Midway along one strand of this GIY-YIG domain-containing protein sits an arginine, with a glutamate, a leucine and a tyrosine for neighbours. Charged and greasy side chains crowd together here, and an antibody Fv lies across them. All the structures and binding effects that follow are inferred by computation, not observed.

The target: MEYFVYIIYSQTLDRYYIGHYQNIEERIQRHNQGNGASYTKKAKDWELRYTEAFDTRAEANQRELSIKKKKSRKYIEWIIANNNHE

The starting antibody: VH: EVQLVESGGGLVQPGGSLRLSCAASGLTIRRNIMSWVRQAPGKGLEWVSVFLGSSRTNNADSVKGRFTISRDNSKNTLYLQMNSLRAEDTAVYYCARAGGGGSMDVWGQGTTVTVSS VL: DIQMTQSPSSLSASVGDRVTITCRASQSIGSYLNWYQQKPGKAPKLLIYAADNLASGVPSRFSGSGSGTDFTLTISSLQPEDFAIYYCQEGNLLTLRFTFGPGTKVDIK

Computed backbone of the complex, before any changes:
């Protein structure tokens, strides 16, 4: 069973959020219902812009943290535009 | 350089079967969402099938039950098994990577499938 | 199921013209809309993803706009290499459905 790193975008907030989960559909519904992280509950228009599959939760978590560590909107946009070849 | 190269197209009778292959280089199929898109002669693009991961695939309604998408990670190759072929399946079949925004940013050259008596 | 329509089905234009192509979804698809260019005998080429993001290597004369059900591709000043067929596409990574519009042919006048 795969684990997914995802990047979602809200046009209302003009912001990205990165997470990981096994069931992307359920997780994004929670964000859009205001039942996600405190950061994401300010909008209900979150759209999935990128996803990447991993065999283990540890790999997905490590990937999520590495993206967040860059603290760069340009890097997130580069991942989405280039399907993260690195 | 990223390349997708399709093969396995040809002439087949209605009711027959073919397996298409898409060999990838410069990208790792295991880490990418892969798709098949077809185009009948003189017609528009039609999405056929997508492989997100071993737990998530989907087929267009027009081919559901007849076509199966799969991949072999050790060969870095995507497959489309086509069974019970019909004349309306005649098309150029493209392999594509689906990614950011659900867009298809890398395409192969296509392989032609002709279903005719 | 989402139906995609495009308008016009074809048009004739001169080099330098501003060209606008529209795409309509039968129900809201948010910003899950992509645009492609296809020339005869070639595979499609991605122009715009997620409604308004320019793909890598695509000239800035191409732009996209819209959300929900109505979307527009604009070519601000048509060039000789822009005569092609243009397709919109719903690309939904959640539902795993990737519906293309019927295409708009742009011909030289």
């Amino acid at each position: 069973m795969e684990y997914f790193v995802y990047i979602i975008y809200s046009q209302t907030l003009d912001r990205y959020y990165i997470g990981h989960y096994q069931n992307i559909e359920e997780r994004i519904q929670r964000h859009n219902q205001g039942n996600g992280a405190s950061y994401t509950k300010k909008a209900k228009d979150w759209e999935l812009r990128y996803t990447e599959a991993f065999d283990t939760r540890a790999e997905a978590n490590q990937r999520e943290l590495s993206i967040k560590k860059k603290k760069s909107r340009k890097y997130i946009e580069w991942i989405i535009a280039n399907n993260n070849h690195e | 350089e990223v390349q997708l190269v399709e093969s396995g197209g040809g002439l087949v009778q209605p009711g027959g079967s073919l397996r298409l292959s898409c060999a990838a280089s410069g990208l790792t199929i295991r880490r990418n969402i892969m798709s098949w898109v077809r185009q009948a002669p003189g017609k528009g693009l039609e999405w056929v099938s997508v492989f997100l991961g071993s737990s998530r695939t989907n087929n267009a309604d027009s081919v559901k039950g007849r076509f199966t998408i799969s991949r072999d990670n050790s060969k870095n190759t995507l497959y489309l098994q086509m069974n019970s072929l019909r004349a309306e399946d005649t098309a150029v079949y493209y392999c594509a990577r689906a990614g950011g925004g659900g867009s298809m940013d890398v395409w192969g050259q296509g392989t032609t499938v002709t279903v005719s008596s | 199921d989402i139906q995609m329509t495009q308008s016009p089905s074809s048009l004739s234009a001169s080099v330098g013209d501003r060209v606008t192509i529209t795409c309509r979804a039968s129900q809201s698809i948010g910003s899950y809309l992509n645009w492609y260019q296809q020339k005869p005998g070639k595979a499609p080429k991605l122009l715009i993803y997620a409604a308004d993001n320019l793909a890598s290597g695509v000239p800035s004369r191409f732009s996209g706009s819209g959300s929900g059900t109505d979307f527009t591709l604009t070519i601000s000043s048509l060039q000789p290499e822009d005569f092609a067929i243009y397709y919109c596409q719903e690309g939904n990574l959640l539902t795993l459905r990737f519906t293309f519009g019927p295409g708009t042919k742009v011909d030289i006048k």

Residues are numbered sequentially along each chain, not by an antibody scheme. Each step makes a few substitutions in the running best, which begins as the starting antibody.

## Step 1: Leucine and arginine

Heavy-chain Gly99 grazes the target's Arg49 and Asn83, and light-chain Ser31 hydrogen-bonds to its Gln11 and Glu47. What do heavy-chain G99L and light-chain S31R do?

Predicted affinity decreases. Leu99 rests on Asn83, but heavy-chain Gly100 loses its backbone hydrogen bond to that residue. Arg31 forms a salt bridge with Glu47 while coming close to the target's Arg49, so repulsion may offset the attraction.

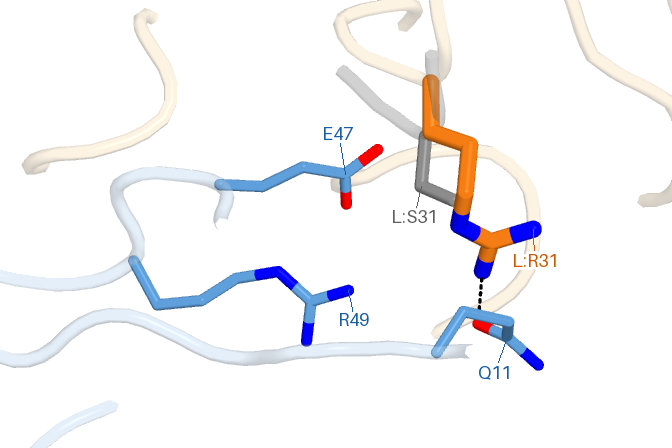
Light-chain S31R beside target Gln11, Glu47 and Arg49, with the old side chain gray, the new one orange and target residues blue. Dashes in these pictures mark polar contacts in a single prediction; a bond that most other predictions lack is treated as absent in the text.

## Step 2: Threonine, proline and asparagine

Heavy-chain Ser54 hydrogen-bonds to target Glu2, light-chain Ser31 to Gln11 and Glu47, and light-chain Tyr49 lies against Ile80 and Ala81. How does heavy-chain S54T fare with light-chain S31P/Y49N?

The variant is a much poorer predicted binder and cannot be placed reliably on the target. Proline lacks serine's hydrogen-bond donors and asparagine offers little to a nonpolar patch, so either could contribute.

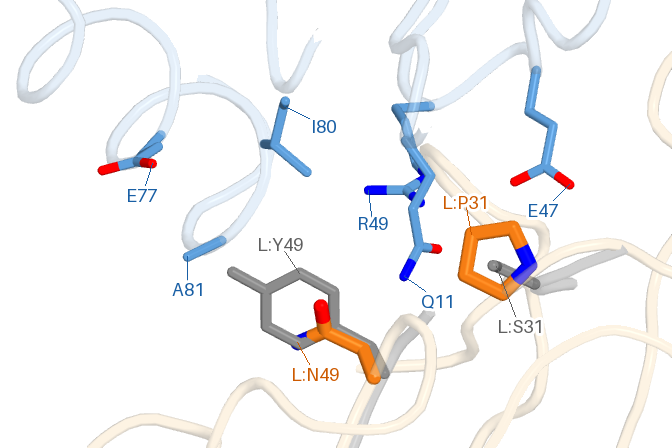
Light-chain S31P/Y49N laid onto the earlier design's pose, near target Gln11, Glu47, Ile80 and Ala81.

## Step 3: Histidine, tyrosine and methionine

What follows from heavy-chain R30H and light-chain S31Y/L93M? Arg30 forms a salt bridge with target Asp55, Ser31 bonds to Gln11 and Glu47, and Leu93 touches Leu48 and Tyr50.

Predicted affinity decreases sharply, leaving the binding geometry uncertain. A mostly neutral histidine is unlikely to keep the salt bridge, and tyrosine may crowd the serine's place.

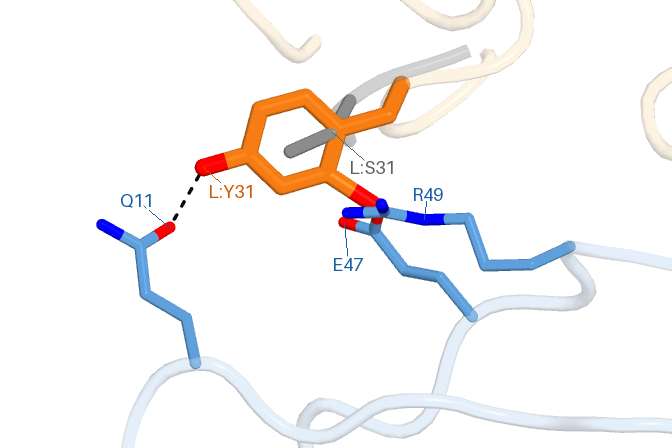
Light-chain S31Y with target Gln11, Glu47 and Arg49.

## Step 4: Two light contacts

Heavy-chain Asn32 only brushes target Asn83, as heavy-chain Gly53 does Glu2. Is there room for N32H/G53K?

The pair is predicted to destabilize the complex severely, and no dependable pose emerges. The old contacts do not explain this, though larger side chains might disturb the loops' shapes.

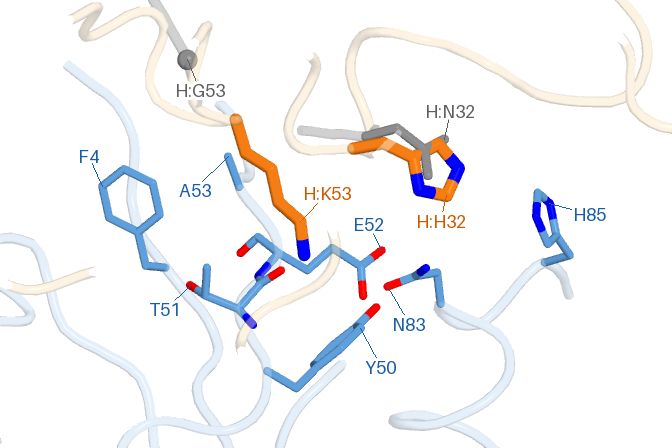
Heavy-chain N32H/G53K laid onto the earlier design's pose, near target Phe4, Asn83 and His85.

## Step 5: Both ends of the target chain

Heavy-chain Ser55 hydrogen-bonds to target Glu2, while heavy-chain Arg97 leans on Asn83 and bonds to His85. What happens with S55G/R97W?

This is a far poorer predicted binder, with no trustworthy placement. Losing a hydroxyl in one loop and a flexible hydrogen-bond donor in another may loosen both contacts.

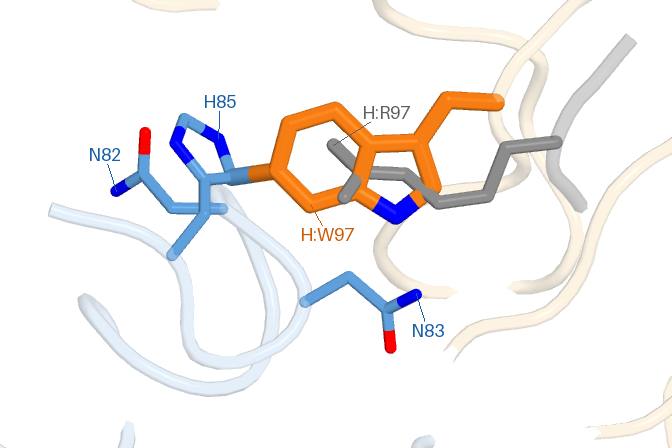
Heavy-chain R97W beside target Asn82, Asn83 and His85.

## Step 6: Around Glu47 and Arg49

In the light chain, Ser31 bonds to target Gln11 and Glu47, Tyr32 covers Glu47 and bonds to Leu48's backbone, and Asn53 skims Arg49. What does S31T/Y32L/N53Y bring?

Predicted affinity increases, and this becomes the running best. Thr31 touches Gln11 and hydrogen-bonds to both Glu47 and Arg49. Leu32 still covers Glu47, without the Leu48 bond. Tyr53 lies against Glu77 on a target helix, bonding to it and to Tyr16. Heavy-chain Arg97 and Asp105 lose contacts with Asn83.

A hydroxyl can both donate and accept hydrogen bonds, which plausibly suits the oppositely charged Glu47 and Arg49, but the gain belongs to the trio together.

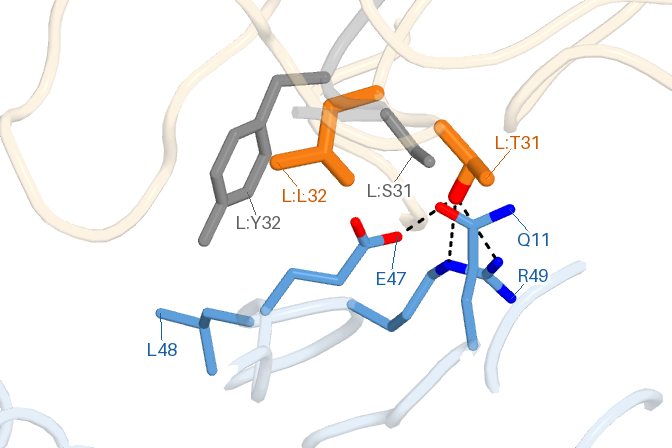
Light-chain S31T/Y32L with target Gln11, Glu47, Leu48 and Arg49.

## Step 7: Two smaller side chains

Heavy-chain Ser55 bonds to target Glu2, and light-chain Leu32 covers Glu47. How do heavy-chain S55G and light-chain L32T play out?

Predicted affinity decreases steeply, and the pose is unresolved. Threonine may be too short to cover Glu47. S55G has now appeared in two large losses, though never alone.

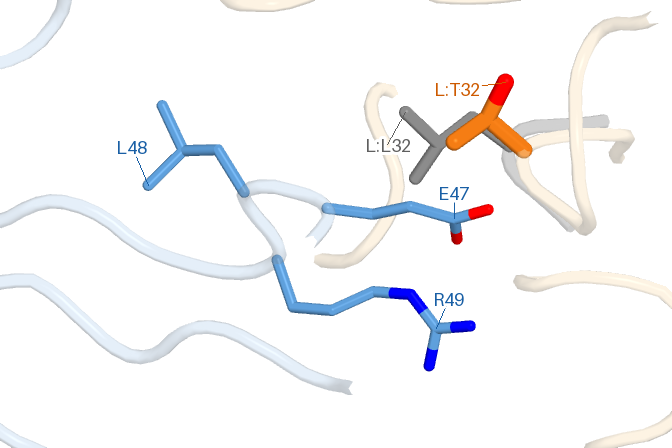
Light-chain L32T near target Glu47, Leu48 and Arg49.

## Step 8: Aspartate and isoleucine

What comes of heavy-chain S54D with light-chain L93I? Ser54 bonds to target Glu2 through its backbone, and Leu93 sits against Leu48.

The combination is predicted to destabilize the complex greatly. Both contacts survive, but Asp54 puts a negative charge beside Glu2, a likely source of repulsion. Heavy-chain Ser55 loses its backbone bond to Glu2, heavy-chain Leu52 leaves Thr51, and light-chain Leu94 leaves Ile24. New heavy-chain contacts with Glu52 and His85 apparently do not compensate.

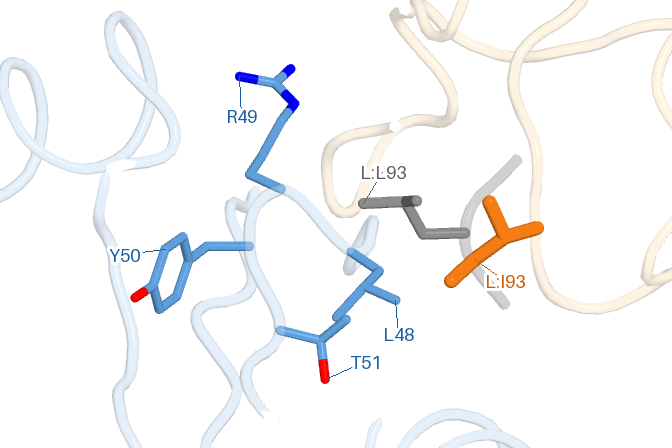
Light-chain L93I among target Leu48, Arg49, Tyr50 and Thr51.

## Step 9: A glycine and the first light-chain loop

Heavy-chain Gly100 makes a backbone-to-backbone bond with target Ile80. Light-chain Ile29 grazes Glu47, and light-chain Thr31 bonds to Glu47 and Arg49. What is the effect of heavy-chain G100L with light-chain I29K/T31N?

The result is a much poorer predicted binder whose position is uncertain. Glycine may be what lets the loop approach so closely, and the light-chain substitutions could upset the bonds at position 31.

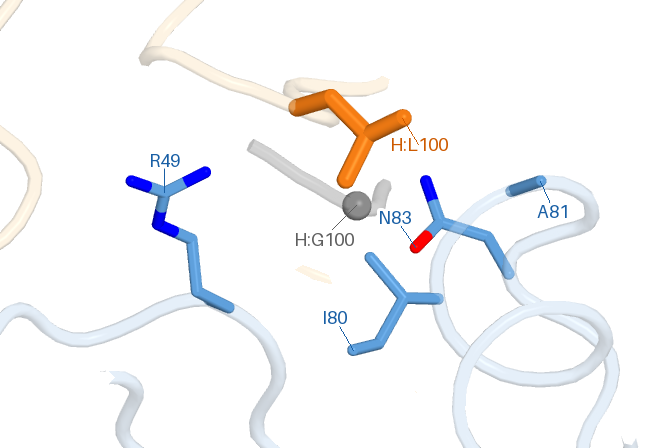
Heavy-chain G100L near target Arg49, Ile80, Ala81 and Asn83.

## Step 10: Two hydrophobic contacts

Heavy-chain Leu52 rests on target Phe4 and Thr51, and light-chain Tyr49, in the framework, on Ala81. Where do heavy-chain L52R and light-chain Y49V lead?

They are predicted to stabilize the complex, and both carry forward. Arg52 keeps the Phe4 contact and adds a salt bridge to Glu25, while Val49 still meets Ala81. Arginine probably fits because its long stem can lie on a ring while its tip reaches an acid, although its share of the gain is not isolated.

Elsewhere in the heavy chain, Ser54 gains a bond to Glu2 and Arg97 engages Asn83 and His85. Arg56 leaves Phe4, and Ser55 lets go of Glu2, so that bond appears dispensable here.

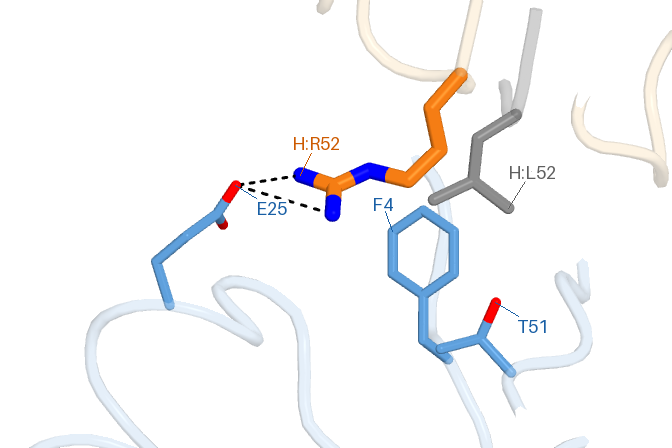
Heavy-chain L52R with target Phe4, Glu25 and Thr51.

## Step 11: Isoleucine and serine

Light-chain Val49 touches target Ala81, and light-chain Leu93 touches Leu48 and Tyr50. What does V49I/L93S change?

Predicted affinity is essentially unchanged, so the running best stays. Ile49 keeps the Ala81 contact, while Ser93 hardly reaches Leu48. Heavy-chain Arg52 picks up Ile24, and light-chain Ser56 loses a backbone bond to Asn82. Either Leu93's contacts matter little or the other changes make up for them.

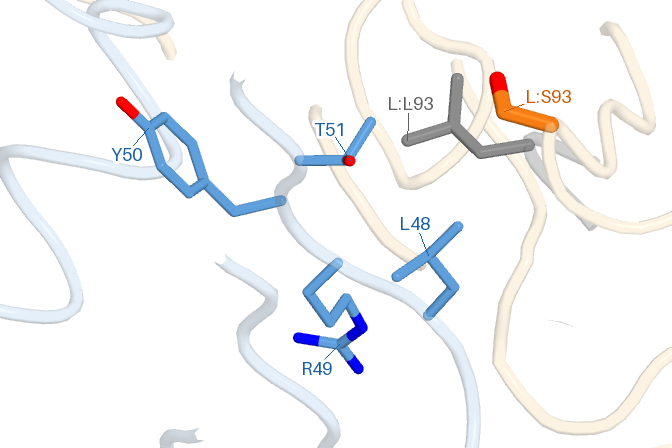
Light-chain L93S beside target Leu48, Arg49, Tyr50 and Thr51.

## Step 12: The third loops

Heavy-chain Arg97 contacts target Asn83 and His85, heavy-chain Gly101 bonds backbone to backbone with Arg49, and light-chain Leu93 meets Leu48 and Tyr50. How does the antibody take heavy-chain R97S/G101R with light-chain L93Y?

Predicted affinity decreases drastically, without a credible pose. Serine probably cannot reach His85, and an arginine at 101 would bring bulk and like charge toward the target's Arg49.

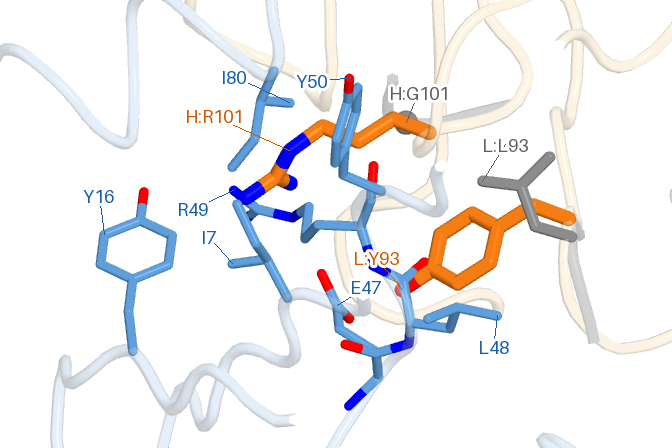
Heavy-chain G101R and light-chain L93Y laid onto the earlier design's pose, near target Leu48, Arg49, Tyr50 and Ile80.

## Step 13: Two tyrosines and a valine

What about heavy-chain R56Y with light-chain I29V/V49Y? Arg56 forms a salt bridge with target Glu25, Ile29 grazes Glu47, and Val49 meets Ala81.

The variant is a poorer predicted binder. Tyr56 scarcely contacts Glu25, while Val29 and Tyr49 keep their predecessors' contacts. Light-chain Ser56 loses its Asn82 bond and light-chain Leu93 leaves Tyr50. The missing salt bridge is a plausible cause.

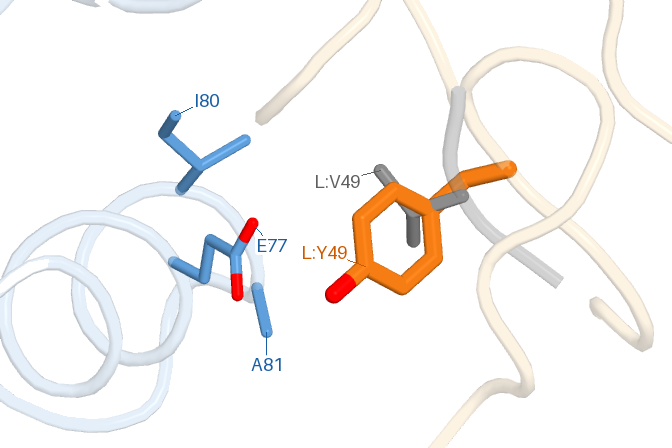
Light-chain V49Y against target Glu77, Ile80 and Ala81.

## Step 14: The second heavy-chain loop

Heavy-chain Gly53 brushes target Glu2, and heavy-chain Arg56 pairs with Glu25. What does G53D/R56N do?

It is predicted to destabilize the complex. Asp53 touches Phe4 but sits near the like-charged Glu2, and Asn56 only skims Glu25. Light-chain Leu93 again leaves Tyr50. Together with steps 8 and 13, this suggests that the acidic patch favors keeping positive charge and avoiding negative charge.

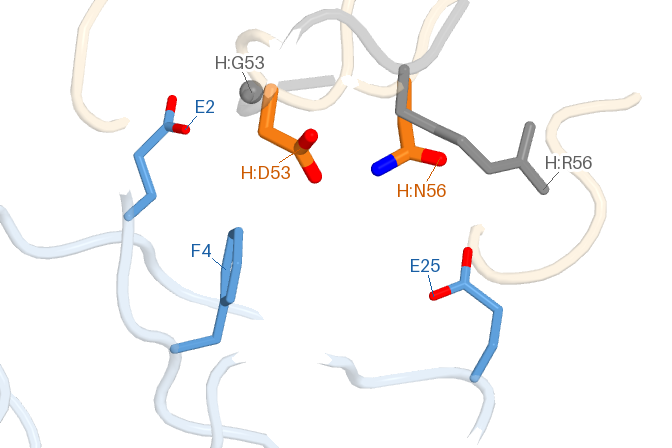
Heavy-chain G53D/R56N with target Glu2, Phe4 and Glu25.

## Step 15: Aspartate and asparagine

Heavy-chain Asn32 lightly touches target Asn83, and heavy-chain Gly99 grazes Arg49 and Asn83. How does N32D/G99N turn out?

It is a better predicted binder and becomes the running best. Asp32 merely brushes His85, but Asn99 nestles against Tyr50 and Asn83 and hydrogen-bonds to Thr51's backbone. Heavy-chain Gly100 and Asp105 regain bonds to Asn83, while light-chain Ser56 loses its bond to Asn82.

Asparagine can bond to the strand in a way the leucine side chain of step 1 cannot. That may explain the contrast, though neither substitution is tested alone.

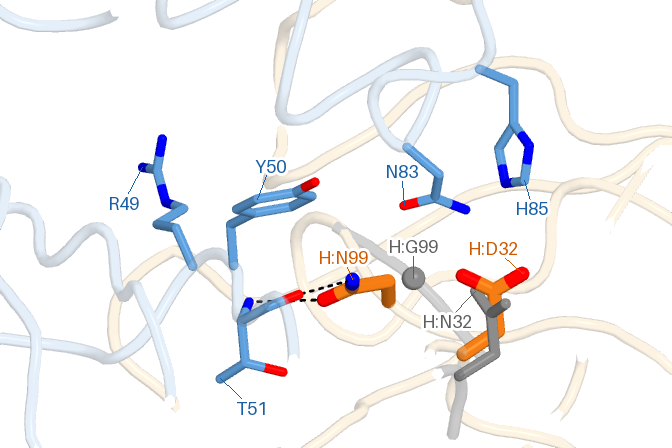
Heavy-chain N32D/G99N among target Arg49, Tyr50, Thr51, Asn83 and His85.

## What this target wants

The best design overall carries heavy-chain N32D/L52R/G99N and light-chain S31T/Y32L/Y49V/N53Y. It is a far better predicted binder than the start, with a confidently modelled interface.

Its sequence: VH: EVQLVESGGGLVQPGGSLRLSCAASGLTIRRDIMSWVRQAPGKGLEWVSVFRGSSRTNNADSVKGRFTISRDNSKNTLYLQMNSLRAEDTAVYYCARANGGGSMDVWGQGTTVTVSS VL: DIQMTQSPSSLSASVGDRVTITCRASQSIGTLLNWYQQKPGKAPKLLIVAADYLASGVPSRFSGSGSGTDFTLTISSLQPEDFAIYYCQEGNLLTLRFTFGPGTKVDIK

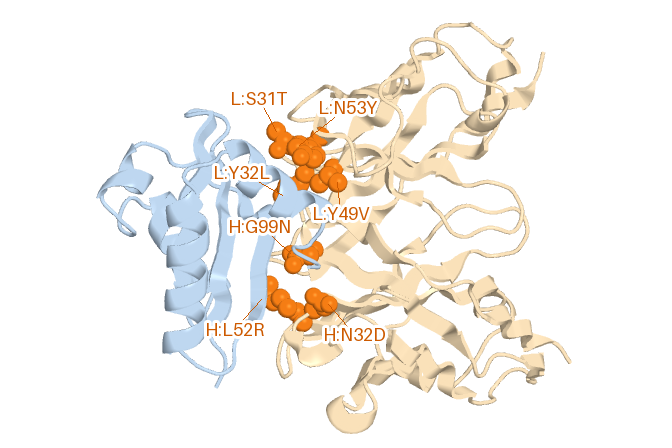
The whole final complex, with the target pale blue, the binder pale orange and side chains that differ from the start as orange spheres.

Along the target strand from Glu47 to Thr51, the predictions favor close hydrogen bonding: a small hydroxyl side chain at light-chain 31, asparagine at heavy-chain 99, and glycine at heavy-chain 101. Heavy-chain Gly100, Arg97 and Asp105 hold the neighbouring Asn83, with Arg97 also reaching His85.

Opposite the target's acids they favor arginines, at heavy-chain 52 and 56 for Glu25 and heavy-chain 30 for Asp55. The light chain supplies nonpolar cover, with Leu32 over Glu47, valine or isoleucine at 49 on Ala81, Tyr53 on Glu77 and Ala81, and Leu94 against Ile28 and Leu48.

The predictions disfavor acids near Glu2, positive charge near Arg49, bulk at light-chain 31 or heavy-chain 100 and 101, and removal of those arginines. Because every step combines substitutions, each of these preferences remains an inference.